Q: The target is the bacterial RNA-binding protein KhpA: MKDLLYAIAAGLVEDKSAINITEDEPDEEGVIVFHLNVAPDDMGRVIGKQGRIAKALRTIMRAGAAKKDQKVSVTIE

The starting binder is a nanobody, numbered sequentially along its chain: QLQLVESGGGLVQAGGSMRLSCAASRNTRYYEVGWHRQAPGKQRELVAKISDGVTTYADSVKGRFTISRDNTKNTVYLQMNSLKVEDTAVYYCAAEDLLTGVEYWGQGTQVTVSS

Predicted structure:
């Protein structure tokens, strides 16, 4: 799942070198939180108009996780 | 934790105008803030939303309603013009944290349009 999130973020940002992804341990409900850091100037690209990019990113991640029988969440920082 | 408080609802005659306010407990820079409404016996529907100055409207209100944000007051407004009886509903302010995907909802304010 981490590599998928990186691939998505790398397609959206101008500064790939600022991409940093960390993964929490599963919470009490089994949800794994991924923390996506990007350069400040790239925040708007990752979020998108009306949050459409962020919402699509989360949908893709949930679909990929469902194939692995996992629950995931993404926090953009 | 984001808190949302709606105000400005009430009774208005058809063809009239009304302005709703949604006061947020903190700035909403990375939030999508919007108005939803629910008429008795109907499902809740999106009315309008705003994120970073970009707005979206339901077809039923387009050209009559305007959503706007005052970042200095952490407040989102819904200006409703040319009101119709079918606009009668409880109007809810909602915000989605675009960084986390968490949603927040206000308590709602009643808008009643009389003929």
């Amino acid at each position: 799942m981490k590599d998928l999130l990186y691939a998505i973020a790398a397609g959206l940002v101008e500064d790939k070198s600022a991409i940093n992804i960390t993964e929490d341990e599963p919470d009490e409900e089994g949800v794994i939180v991924f923390h996506l850091n990007v350069a400040p100037d790239d925040m708007g690209r990752v979020i998108g108009k009306q949050g459409r990019i962020a919402k699509a990113l989360r949908t893709i991640m949930r679909a990929g996780a469902a194939k692995k029988d996992q629950k995931v969440s993404v926090t953009i920082e | 934790q984001l808190q949302l408080v709606e105000s400005g609802g009430g009774l208005v005659q058809a063809g009239g105008s009304m302005r709703l306010s949604c006061a947020a407990s903190r700035n909403t820079r990375y939030y999508e803030v919007g108005w939803h409404r629910q008429a008795p016996g109907k499902q809740r529907e999106l009315v309008a939303k705003i994120s970073d100055g970009v707005t979206t409207y339901a077809d039923s209100v387009k050209g009559r309603f305007t959503i706007s944000r005052d970042n200095t007051k952490n407040t989102v407004y819904l200006q409703m013009n040319s009101l119709k009886v079918e606009d009668t509903a409880v109007y809810y302010c909602a915000a989605e944290d675009l960084l986390t995907g968490v949603e927040y909802w206000g308590q709602g304010t009643q808008v009643t349009v009389s003929s």

A: All the structures and binding outcomes that follow are predicted, not measured.

Q: Is predicted binding lower or higher after S51A/V54I/T55P?

A: Higher, so this becomes the best design so far. The starting nanobody has no reliable placement on KhpA, but now its CDR2 settles against a target loop. Binder Ala51 rests on target Gln50, and binder Ile54 on target Lys49 and Gln50. Binder Pro55 makes no lasting contact, though it may stiffen CDR2. The substitutions arrive together, so none can take sole credit.

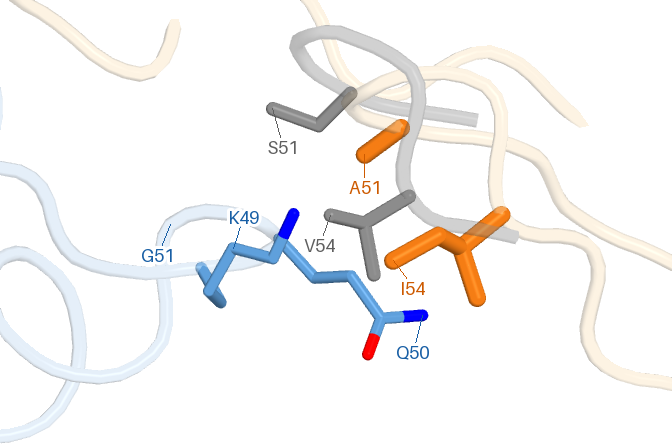
V54I and S51A are shown near target Lys49, Gln50 and Gly51, with old side chains gray, new ones orange and target residues blue. Here and below, any dashes link polar atoms that lie close in one sampled model; the text goes by what most predictions agree on, which may be fewer bonds.

Q: Is it true that L99R would leave binding unaffected?

A: Yes, it is predicted to be essentially unaffected, so the leucine stays. Either residue at this CDR3 position lies against target Ile47 and Ile76, and its backbone hydrogen-bonds to target Arg58 and the backbone of Ile76. Binder Tyr30 also picks up target Met43. Arginine's long hydrocarbon stem can probably stand in for leucine.

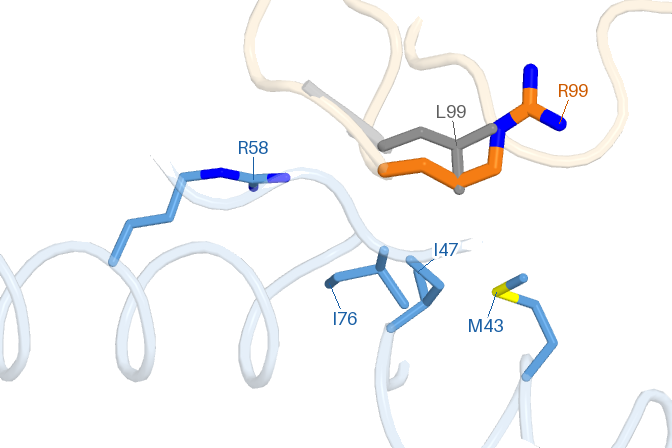
L99R is shown with target Met43, Ile47, Arg58 and Ile76.

Q: Does A51N do anything to binding at all?

A: Yes, it weakens predicted binding, and alanine is retained. Binder Ala51 sits against target Gln50, whereas with asparagine the nanobody cannot be placed with confidence. A larger, polar side chain may not fit so close to the target loop.

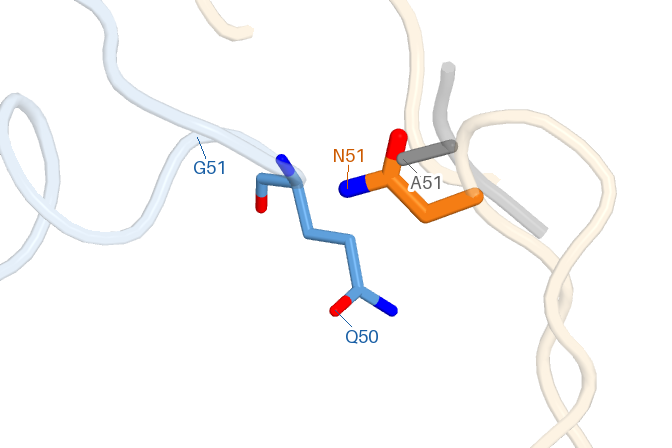
A51N is shown beside target Gln50 and Gly51.

Q: Would you keep the Y30F/T100Y design or drop it?

A: Drop it; modelled binding suffers badly. Beforehand, Tyr30 in the binder's CDR1 leans on target Ile47, while Thr100 in CDR3 only grazes target Arg58, Ser73, Val74 and Thr75. Afterwards, no convincing complex forms. The missing hydroxyl at 30, the added bulk at 100, or both could be responsible.

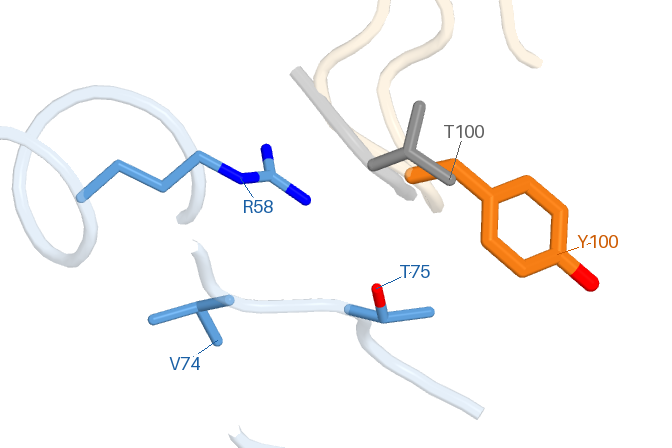
T100Y is shown with target Arg58, Val74 and Thr75.

Q: Is binding lower or higher after E32S/L98Y?

A: Neither; the prediction is essentially the same, and the pair is not adopted. Binder Glu32 forms a salt bridge with target Lys55, which serine gives up. Binder Leu98 touches target Gly51, and tyrosine extends that to Ile47 and Gln50 while keeping the backbone hydrogen bond to target Arg58. A close approach of like charges, binder Lys49 and target Lys55, also disappears. These gains and losses may cancel.

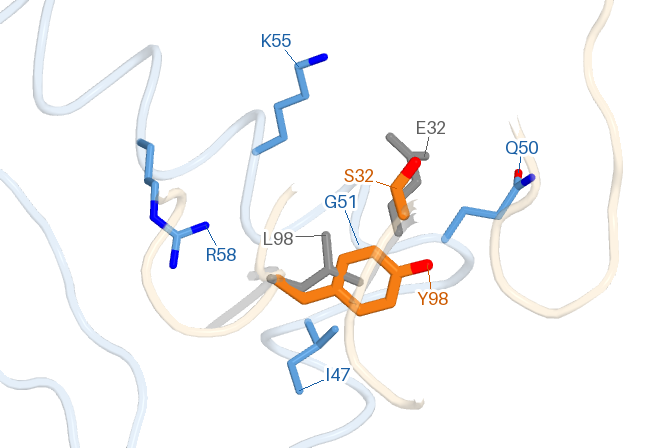
L98Y and E32S are shown with target Ile47, Gln50, Gly51, Lys55 and Arg58.

Q: Is it true that E32D/L99P would leave binding unaffected?

A: No, predicted binding drops sharply, with no dependable docking, so both are discarded. Proline lacks the amide hydrogen and restricts the backbone, which could disrupt the hydrogen bonding between binder Leu99 and target Ile76 and Arg58. The shorter aspartate at binder position 32 might also struggle to reach target Lys55. This design cannot separate the two effects.

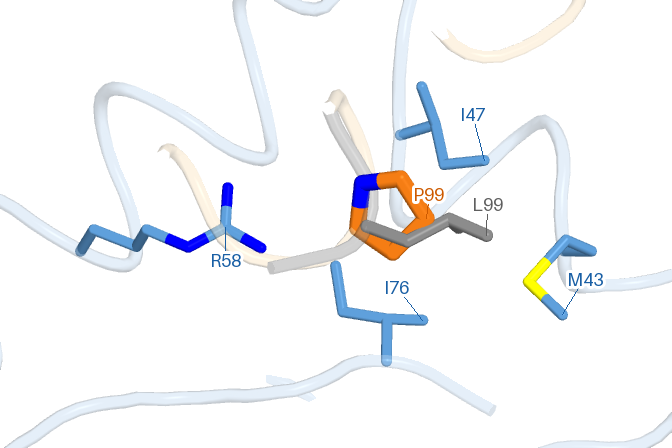
L99P is laid onto the earlier design's pose, beside target Met43, Ile47, Arg58 and Ile76.

Q: Does D52S/L98Y/T100V do anything to binding?

A: Yes, it weakens it in the model, and the design is set aside. Binder Asp52 nestles against target Gln50 and hydrogen-bonds to its backbone, but after the substitutions the whole placement is uncertain. Since L98Y is tolerated alongside E32S, suspicion falls more on serine being too short at 52, or on valine removing the hydroxyl of binder Thr100.

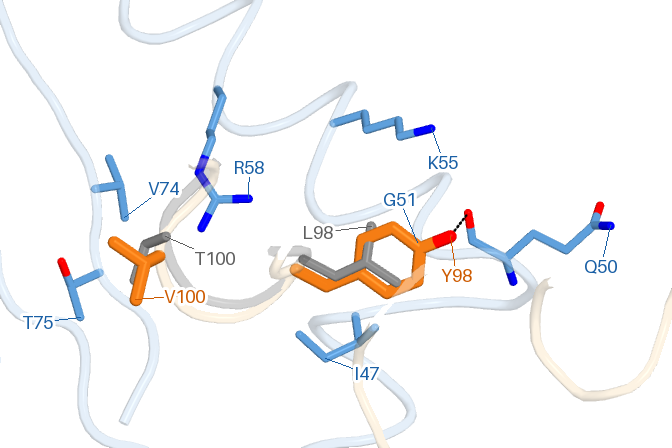
L98Y and T100V are shown with target Ile47, Gln50, Gly51, Lys55, Arg58, Val74 and Thr75.

Q: Would you keep T100E or drop it?

A: Drop it; computed binding suffers, and the nanobody no longer finds a clear position. Binder Thr100 only brushes target Arg58 and the stretch from Ser73 to Thr75. Glutamate might seem a natural partner for that arginine, but the spot may favor threonine's small size and uncharged hydroxyl. That would also fit the designs carrying tyrosine or valine there.

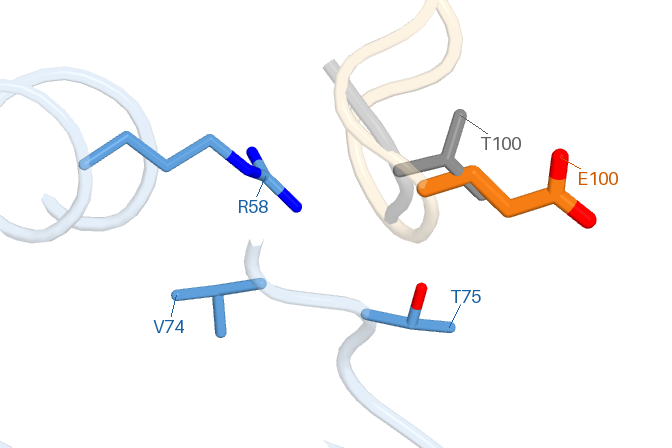
T100E is shown near target Arg58, Val74 and Thr75.

Q: Is predicted binding lower or higher after E96Y?

A: Higher, making this the best design so far. Glu96 in the binder's CDR3 hardly reaches target Lys55, despite their opposite charges, while tyrosine lies against it. An aromatic ring along the lysine's hydrocarbon stem may be worth more than a loose charge pairing, or removing the glutamate may itself help.

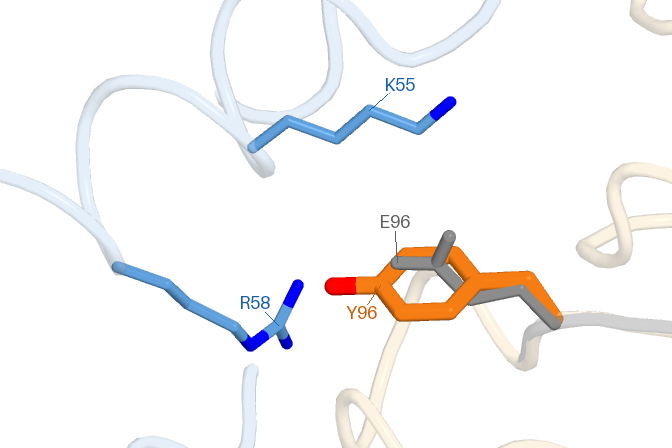
E96Y is shown with target Lys55 and Arg58.

Q: Is it true that L99R/G101D would leave binding unaffected?

A: No, binding is expected to rise, and both substitutions carry forward. Binder Arg99 keeps the backbone hydrogen bonds, but its packing shifts from target Ile47 and Ile76 to Met43. Binder Asp101 presses against target Arg58, which glycine only skims. Elsewhere, binder Asp52 gains packing with target Lys49 and Gln50, and binder Thr100 with target Thr75, while binder Tyr96 eases off target Lys55. An acid beside Arg58 is a plausible benefit, especially as L99R alone is neutral in the earlier design, but the pair may act together.

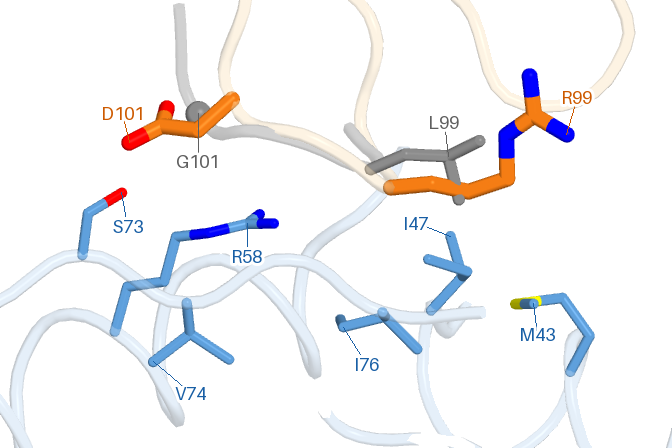
L99R and G101D are shown with target Met43, Ile47, Arg58, Ser73, Val74 and Ile76.

Q: Does L98F do anything to binding at all?

A: Yes, it strengthens predicted binding and joins the best design so far. Binder Leu98 here touches target Ile47 and Gly51. Phenylalanine adds target Gln50 and Lys55 and preserves the backbone hydrogen bond to Arg58. Glycine has no side chain, so target Gly51 probably leaves a surface that suits a flat ring. Binder Ile54 regains target Lys49, and binder Lys49 no longer crowds the positive charge of target Lys55. The gain comes even though binder Glu32 loses its salt bridge and binder Thr100 its packing against target Thr75.

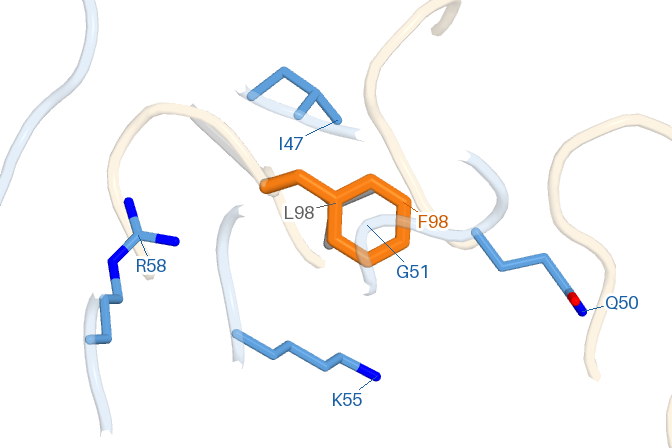
L98F is shown with target Ile47, Gln50, Gly51, Lys55 and Arg58.

Q: Would you keep the Y96L/R99L design or drop it?

A: Drop it; binding is predicted to suffer. At binder position 96, tyrosine has only glancing contact with target Lys55 and Arg58, and leucine only with Lys55. Binder Leu99 retains arginine's backbone hydrogen bonds and its contacts with target Met43 and Ile47, and even adds packing against Ile76. The contacts do not explain the decline.

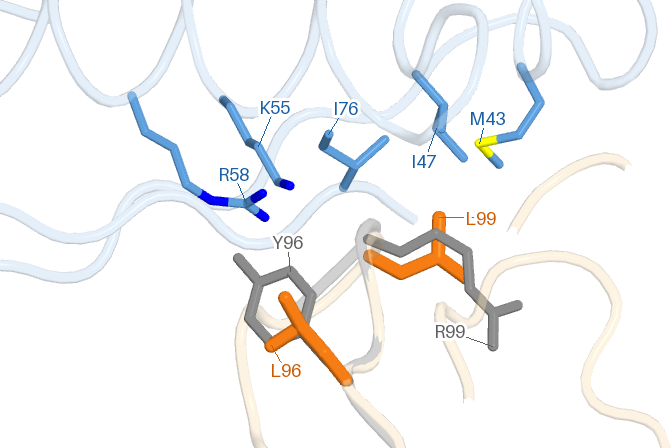
R99L and Y96L are shown with target Met43, Ile47, Lys55, Arg58 and Ile76.

Q: Is modelled binding lower or higher after Y96L/E103T?

A: Higher, and this is now the best design so far. Binder Leu96 gives up tyrosine's faint contacts, and neither glutamate nor threonine at binder position 103 engages the target consistently. Any benefit is presumably indirect, perhaps through the shape or charge of CDR3. Because Y96L also appears in the previous design, R99L looks the likelier cause of that setback.

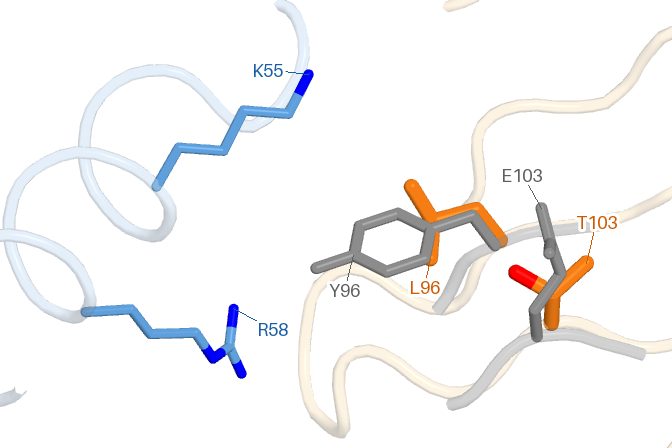
Y96L and E103T are shown with target Lys55 and Arg58.

Q: Is it true that P55A/R99L/V102R would leave binding unaffected?

A: No, computed binding drops, so none of them is kept. Binder positions 55 and 102 have no stable contact before or after. Binder Leu99 maintains the backbone hydrogen bonds and touches target Ile47 and Ile76 as well as Met43. Again R99L accompanies broader packing and a poorer result, hinting that arginine matters in this background, perhaps through binder Asp101. The other substitutions could also contribute.

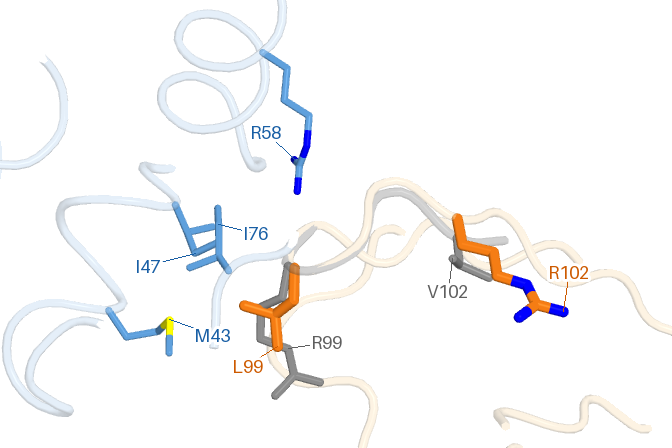
R99L and V102R are shown with target Met43, Ile47, Arg58 and Ile76.

Q: Does I54M/R99Y do anything to binding?

A: Yes, it greatly weakens predicted binding, and the design is rejected. Binder Ile54 rests on target Gln50 and binder Arg99 on target Met43, but with their replacements no trustworthy arrangement emerges. A bulky ring at 99 might disturb the backbone pairing with target Ile76, and flexible methionine might support the target loop less well than branched isoleucine. Neither effect is isolated.

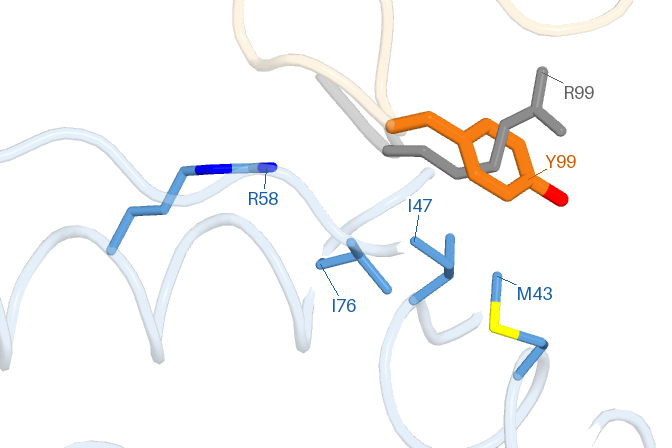
R99Y is shown with target Met43, Ile47, Arg58 and Ile76.

Q: Would you keep Y30G or drop it?

A: Drop it; predicted binding suffers severely. Binder Tyr30 covers Met43 and Ile47 on a target helix, and glycine holds no contact there. This lone substitution suggests that the ring is needed to bury that hydrophobic patch, although glycine may also loosen CDR1.

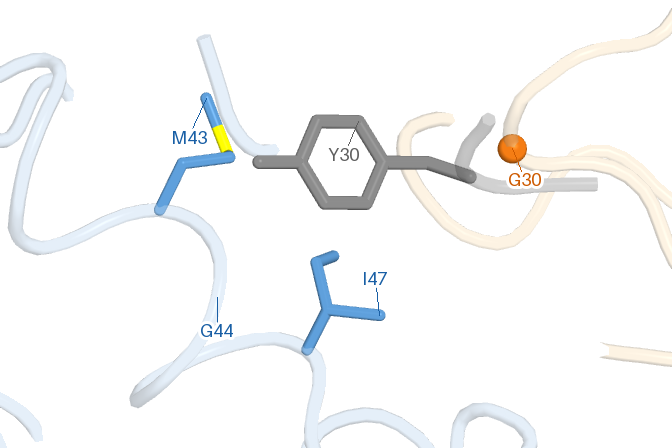
Y30G is shown with target Met43, Gly44 and Ile47.

Q: Which design is best overall?

A: The one carrying S51A/V54I/T55P/E96L/L98F/L99R/G101D/E103T. It is predicted to bind far better than the start, with a confidently modelled interface. Its sequence is: QLQLVESGGGLVQAGGSMRLSCAASRNTRYYEVGWHRQAPGKQRELVAKIADGIPTYADSVKGRFTISRDNTKNTVYLQMNSLKVEDTAVYYCAALDFRTDVTYWGQGTQVTVSS

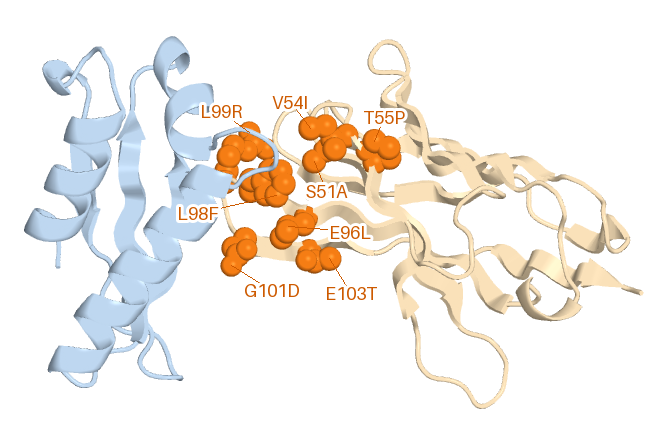
The final complex is shown with the target pale blue, the binder pale orange and the side chains that differ from the start as orange spheres.

Q: What does this target want from a binder?

A: The predictions favor aromatic rings over its helix and adjoining loop: binder Tyr30 on target Met43 and Ile47, and binder Phe98 on target Ile47, Gln50 and Gly51. In CDR2, they favor a small Ala51 and a branched, hydrophobic Ile54 against target Gln50, with binder Asp52 hydrogen-bonding to that glutamine's backbone.

In CDR3, they favor a backbone that hydrogen-bonds to target Arg58 from positions 98 and 99, and to target Ile76 from 99. The preferred combination there is binder Arg99 on target Met43 with an acidic Asp101 against target Arg58. Glutamate at binder position 96 is better replaced, and the salt bridge to target Lys55 appears dispensable.

On the binder, the predictions argue against glycine at 30, asparagine at 51 and glutamate at 100. Proline or tyrosine at 99, a return to leucine there, and tyrosine or valine at 100 also look risky, though that evidence comes only from combined substitutions.